The starting design was a 78-residue minibinder laid along a strand edge of the Sm domain of LSM1, a subunit of the Saccharomyces cerevisiae LSM1-LSM7 complex.

Target sequence: TTTAAIVSSVDRKIFVLLRDGRMLFGVLRTFDQYANLILQDCVERIYFSEENKYAEEDRGIFMIRGENVVMLGEVDID

Starting design: PEERIIEVNGVRFLVTRTELSPHLIRYDIVNDPKGPEPRARLHAFDPENAEQHLRRFLRMISPDVERVVKAAEEAAAQ

This is the structural model for those sequences.
Amino acid sequence: TTTAAIVSSVDRKIFVLLRDGRMLFGVLRTFDQYANLILQDCVERIYFSEENKYAEEDRGIFMIRGENVVMLGEVDID
Amino acid sequence: PEERIIEVNGVRFLVTRTELSPHLIRYDIVNDPKGPEPRARLHAFDPENAEQHLRRFLRMISPDVERVVKAAEEAAAQ
Repeated sequence: TTTAAIVSSVDRKIFVLLRDGRMLFGVLRTFDQYANLILQDCVERIYFSEENKYAEEDRGIFMIRGENVVMLGEVDID
Repeated sequence: PEERIIEVNGVRFLVTRTELSPHLIRYDIVNDPKGPEPRARLHAFDPENAEQHLRRFLRMISPDVERVVKAAEEAAAQ
């Protein structure tokens, strides 16, 4: 089920929320049976809730340990 | 599946929550009012905290969030 949810997103831009609160966007290139992920063109978006502002930091090719992923998905924001 | 209207920063989202398993929730998100295609599809792997994570996502993608150039490294160095 978890693997099925991830496989449909390969080669697509996805959002990933990590356990420590980091929010990442990137193109999902590969994953393994433990849901470890490789994102290409990864950008971390840092949100400053009190100011309703965000900053972005380029991370390039970024590896994510599956145990740290709390939410992920595809986003098509207009 | 459960449907709810969630309002964040003056933006209304129609959120459909589907429990795929005891450990996996799917959220289908569209703007309200909206056409038939979902604006985002997210999978949450921590059901106990899933709504908290969802609301954080919705807040971050709301259209009035201002982008700024601010490196997290500079903030951490202060």

The binder's fourth strand and following loop, Arg39 to Phe45, formed backbone hydrogen bonds with target Val70, Leu72, Glu74 and Asp76. Its helix covered a hydrophobic patch including target Phe15, Leu17 and Met23, and reached Asn52 and Tyr54. All structures and binding effects were computed, not measured. Each mutant was built on, and compared with, the best design so far, the incumbent.

The binder bearing p.Met60Phe + p.Lys70Ile was predicted to engage the target about as tightly as the incumbent. In the helix, Phe60 kept methionine's contacts with target Met23, Phe25 and Arg45 but lost Phe15. Binder position 70 made no lasting contact either way.

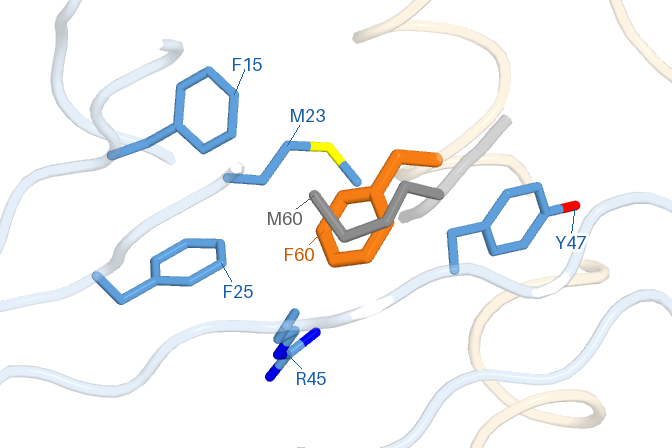
Binder p.Met60Phe, old side chain gray and new orange, with target Phe15, Met23, Phe25 and Arg45 in blue. Dashes in these pictures mark polar contacts in a single prediction; the text follows the consensus of the predictions, so the two can differ.

In a word, the prediction for p.His43Tyr + p.Val68Ile was neutral. On the strand, Tyr43 preserved the contact with target Ala5 and the backbone bond to Leu72. In the helix, the larger Ile68 additionally reached target Phe48 and Ala55, without evident benefit.

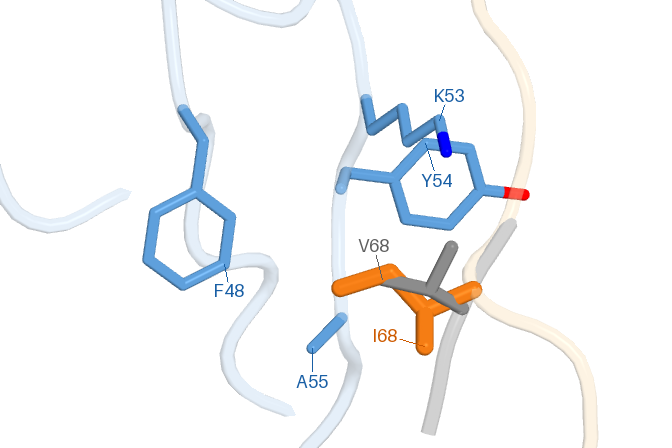
Binder p.Val68Ile with target Phe48, Lys53, Tyr54 and Ala55.

Following p.Leu24Tyr + p.Leu42Trp, predicted binding was far worse than the incumbent's. Binder Leu24 had touched target Thr1, and Leu42 had rested against Met71 and Gly73. Tryptophan may have crowded the paired strands, but the mutant could not be placed reliably, leaving the cause uncertain.

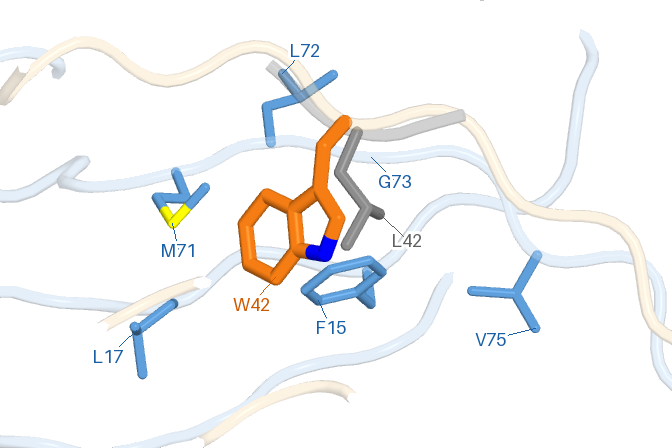
Binder p.Leu42Trp with target Phe15, Met71, Gly73 and Val75.

With p.Asn9Glu + p.Arg56Asp, the binder was expected to hold on about as tightly as the incumbent. Its loop residue 9 lost a hydrogen bond to target Asn52, and helix residue 56 traded one to the Gly21 backbone for a glancing contact with Met23. Both bonds appeared dispensable.

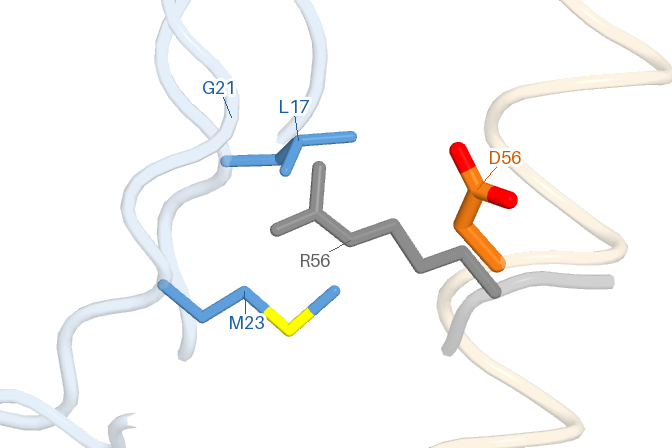
Binder p.Arg56Asp with target Leu17, Gly21 and Met23.

The computed verdict on p.Arg39Val + p.His43Leu + p.Met60Ile + p.Val65Asn was worse. The substituted strand residues kept their backbone bonds, and Leu43 gained target Ile6, but Val39 lost Ile77. Binder Ile60 left target Phe15, Phe25 and Arg45, polar Asn65 surrendered valine's packing around Tyr54, and the binder shifted. Poorer helix packing may have contributed.

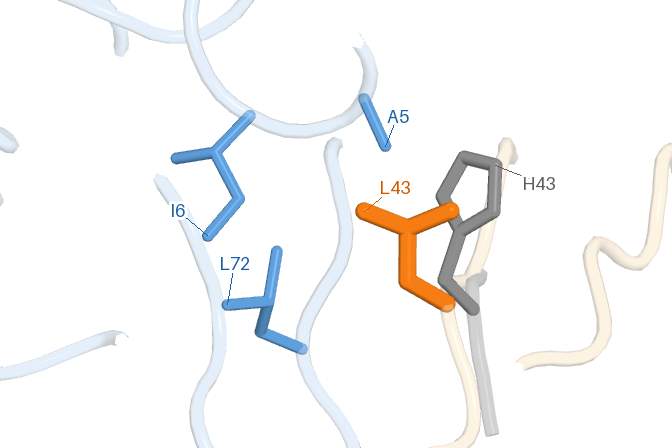
Binder p.His43Leu with target Ala5, Ile6 and Leu72.

After p.Thr18Glu + p.Arg56Asp, the target was predicted to be bound about as well as by the incumbent. Binder position 18, on the second strand, stayed outside the interface, while the short Asp56 again gave up target Gly21 at no apparent cost.

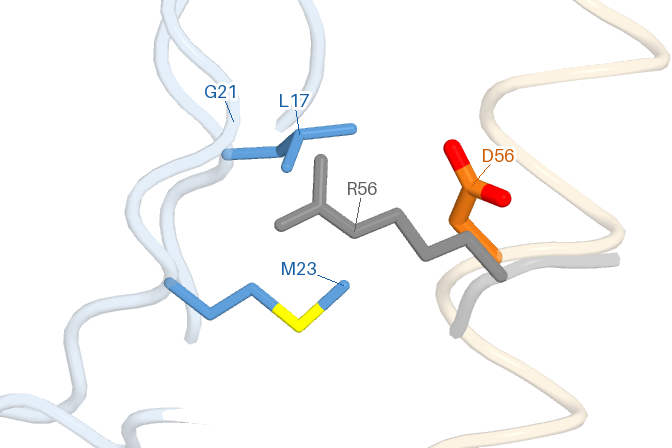
Binder p.Arg56Asp alongside target Leu17, Gly21 and Met23.

The mutant carrying p.Leu42Val + p.His43Tyr + p.Arg56Asn + p.Glu66Lys was modelled as binding less tightly than the incumbent. Binder Val42 added target Phe15 and Tyr43 retained histidine's contacts, but Asn56 disengaged and Lys66 lost the backbone bonds to target Asn52 and Tyr54. Packing around target Val70 and Met71 also thinned; no single substitution could be blamed.

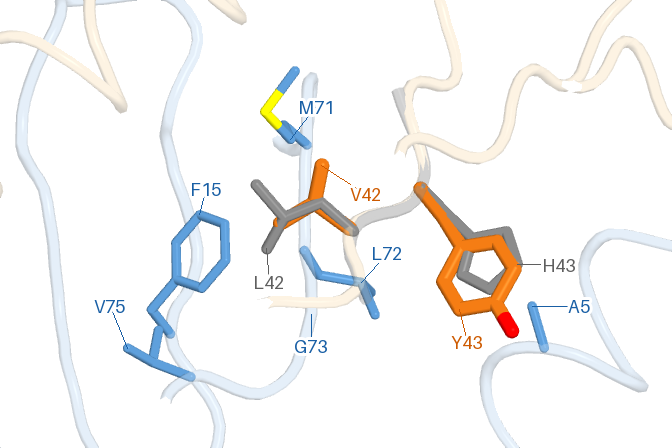
Binder p.Leu42Val + p.His43Tyr with target Ala5, Phe15, Met71 and Gly73.

For p.Pro33Gly + p.Gly35Ala + p.His43Tyr + p.Glu66Lys, the prediction was slightly better, and this became the incumbent. Binder loop positions 33 and 35 had no persistent contacts, and Tyr43 behaved like histidine. Lys66 kept its backbone bonds this time, though it left target Lys53. The contacts did not explain the gain.

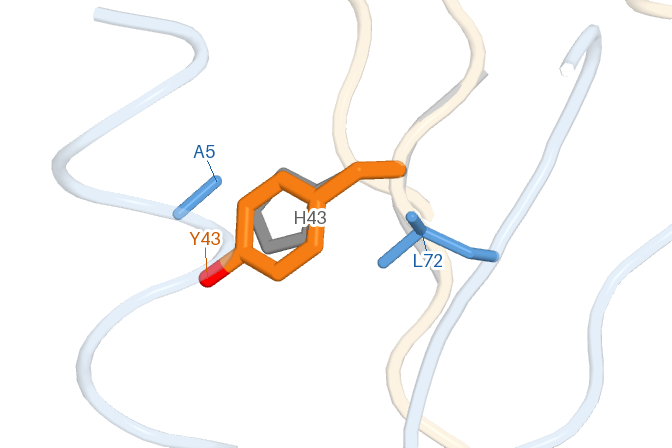
Binder p.His43Tyr with target Ala5 and Leu72.

Following p.Glu37Val + p.Arg56Glu, the target was expected to be bound better, and both substitutions were carried forward. Binder loop residue Glu37 had put a negative charge beside target Asp76 and Asp78; valine instead nestled against both and Ile77. Binder Glu56 left target Gly21 and only grazed Leu17 and Met23. Relief of repulsion seemed the likelier cause, although neither substitution was tested alone.

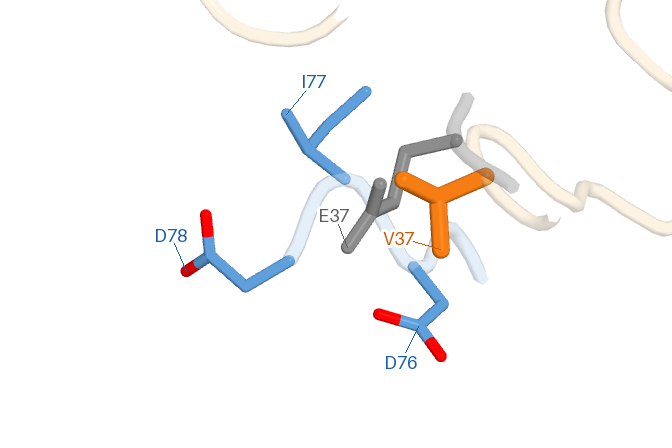
Binder p.Glu37Val with target Asp76, Ile77 and Asp78.

The binder bearing p.Asn9Tyr + p.Ala44Trp was predicted to engage far less tightly than the incumbent. Its Tyr9 exchanged hydrogen bonds with target Tyr47 and Asn52 for one to the Ser49 backbone. On the strand, Trp44 reached target Val70 as well as Met71, while neighbouring binder Phe45 lost both, including its backbone bond. The bulky indole may have displaced it.

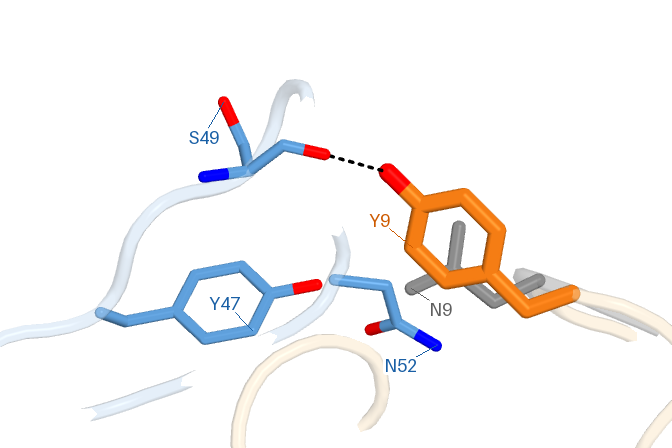
Binder p.Asn9Tyr with target Tyr47, Ser49 and Asn52.

Summed up briefly, p.Lys34Arg + p.Pro38Ala was computed to be slightly better, giving a new incumbent. Binder loop position 34 still had no stable partner. At the start of the fourth strand, proline had only skimmed target Asp76 and Ile77, whereas Ala38 settled against Ile77, perhaps helped by a less constrained backbone.

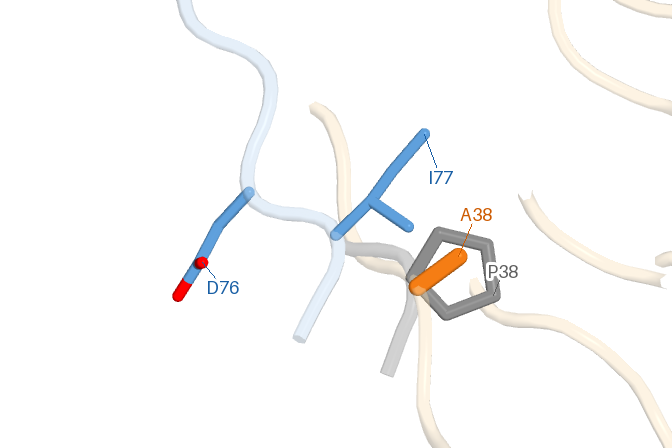
Binder p.Pro38Ala with target Asp76 and Ile77.

After p.Phe45Val + p.Asp64Trp, predicted binding was worse than the incumbent's. The smaller Val45 kept its backbone bond but lost target Val69, Met71 and Leu72. Binder helix residue Asp64 had by now acquired a salt bridge to target Arg45 and a hydrogen bond to Tyr54, and tryptophan made neither. Either substitution could have mattered.

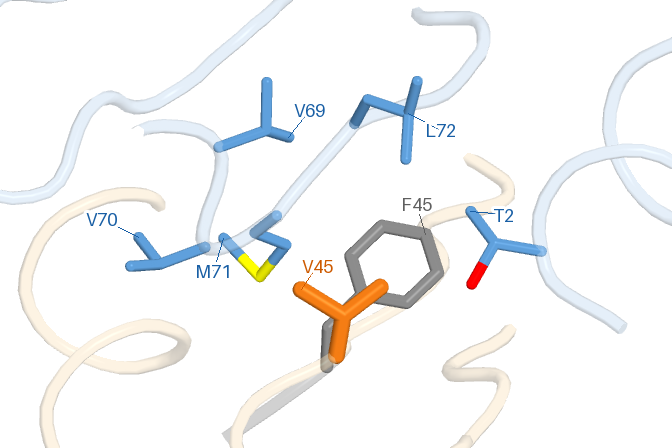
Binder p.Phe45Val with target Thr2, Val69, Val70, Met71 and Leu72.

With p.Leu42Asn + p.Phe45Thr + p.Met60Trp + p.Val65Leu, the modelled grip was far weaker than the incumbent's. Binder Asn42 put a polar group against target Phe15 and Met71, and Thr45 replaced most of the ring's packing with hydrogen bonds. Binder Trp60 moved off target Phe15 and Phe25 toward Leu17 and Gly21, while Leu65 leaned on Ile77. The hydrophobic fit probably suffered in several places.

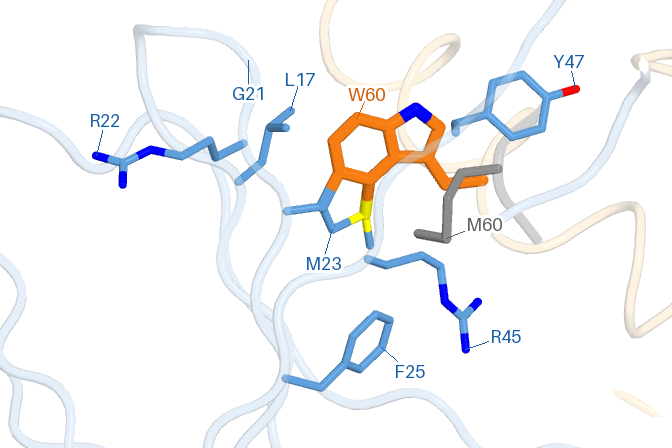
Binder p.Met60Trp with target Leu17, Gly21, Met23, Phe25 and Tyr47.

In a word, the forecast for p.Asp64Trp + p.Arg67Asp was worse. Binder Trp64 lay against target Phe25, Arg45 and Ile77 but again forfeited the salt bridge and hydrogen bond. Further along the helix, Asp67 lost only a faint contact with target Tyr54, making binder position 64 the stronger suspect.

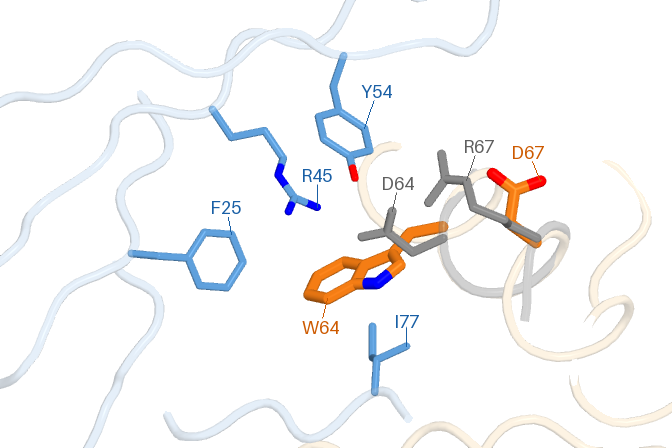
Binder p.Asp64Trp + p.Arg67Asp with target Phe25, Arg45, Tyr54 and Ile77.

Following p.Ser21His + p.Leu24Phe, binding was expected to roughly match the incumbent's. Binder position 21 remained unengaged. On the third strand, Phe24 extended leucine's contact with target Thr1 to Thr2, suggesting room for a ring but little reward.

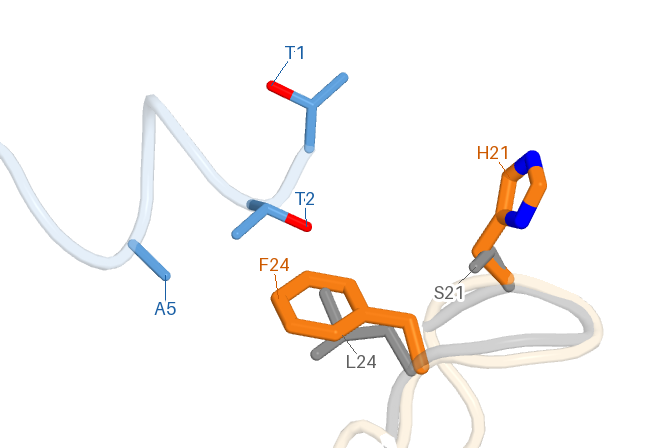
Binder p.Ser21His + p.Leu24Phe with target Thr1, Thr2 and Ala5.

The mutant bearing p.His53Glu + p.Asp64Val was predicted to bind less tightly than the incumbent. In the helix, Glu53 still met target Leu17, Val70 and Met71, but brought a charge to that nonpolar patch. Binder Val64 retained its packing without the polar bonds to target Arg45 and Tyr54. Both were plausible costs.

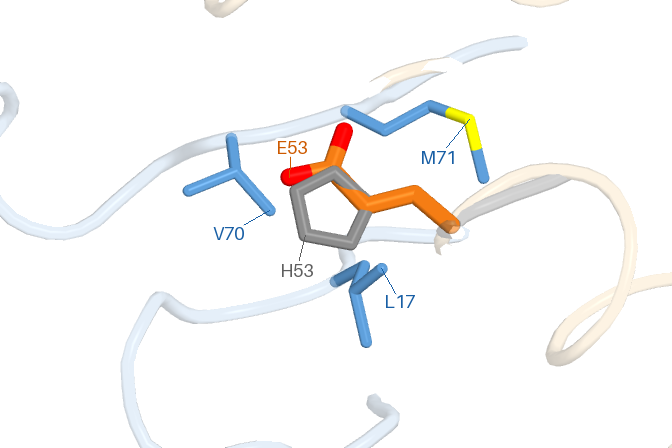
Binder p.His53Glu with target Leu17, Val70 and Met71.

The computed verdict on p.Asn9Ala + p.Leu24Thr + p.His53Phe + p.Arg59Glu was neutral. Binder Phe53 covered the same patch as histidine, and helix residue Glu59 stayed against target Tyr47. Binder Ala9 lost the hydrogen bonds to target Tyr47 and Asn52, and Thr24 left Thr1, apparently tolerable losses.

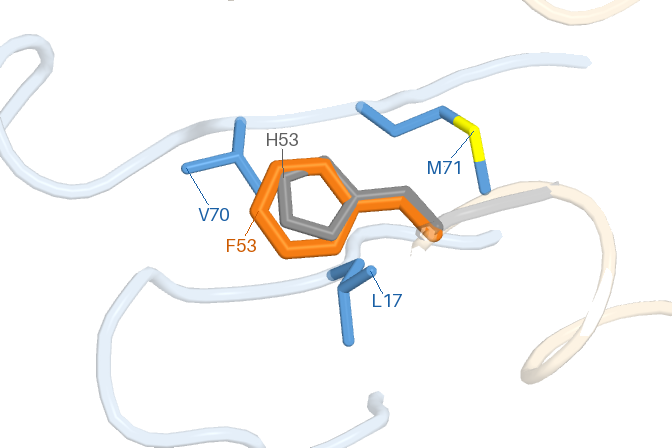
Binder p.His53Phe with target Leu17, Val70 and Met71.

The best design overall carried p.Pro33Gly + p.Lys34Arg + p.Gly35Ala + p.Glu37Val + p.Pro38Ala + p.His43Tyr + p.Arg56Glu + p.Glu66Lys. It was predicted to bind far better than the starting design, with a confidently modelled interface.

Final design: PEERIIEVNGVRFLVTRTELSPHLIRYDIVNDGRAPVARARLYAFDPENAEQHLREFLRMISPDVKRVVKAAEEAAAQ

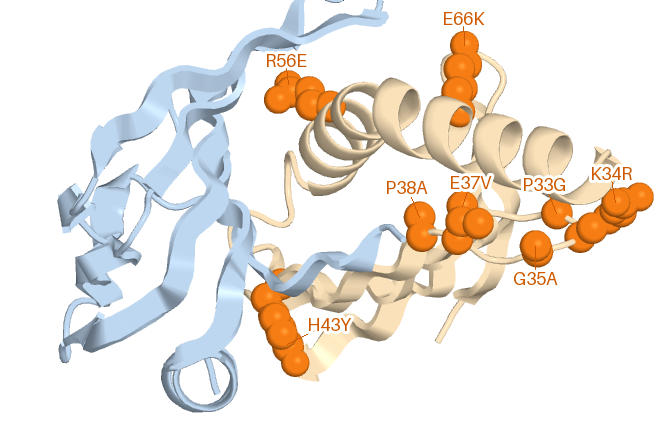
The final complex, with the target pale blue, the binder pale orange and side chains differing from the start as orange spheres.

Against this target, the predictions favored a binder whose residues 37 to 45 paired with the target's strand edge through the backbone. The preferred side chains there were uncharged Val37 beside the target's acidic end, small Ala38 and Ala44, aliphatic Leu42 and aromatic Phe45. In the binder's helix, they favored histidine or phenylalanine at 53, Phe57 and Met60 over the hydrophobic patch, and Asp64 facing target Arg45 and Tyr54. Binder positions 43 and 56 appeared more permissive.

Because substitutions always came in groups, the cautions remained inferences. The predictions argued against an acid at binder position 37 or 53, tryptophan at 42 or 44, a polar residue at 42, a small side chain at 45, and a hydrophobic replacement for Asp64.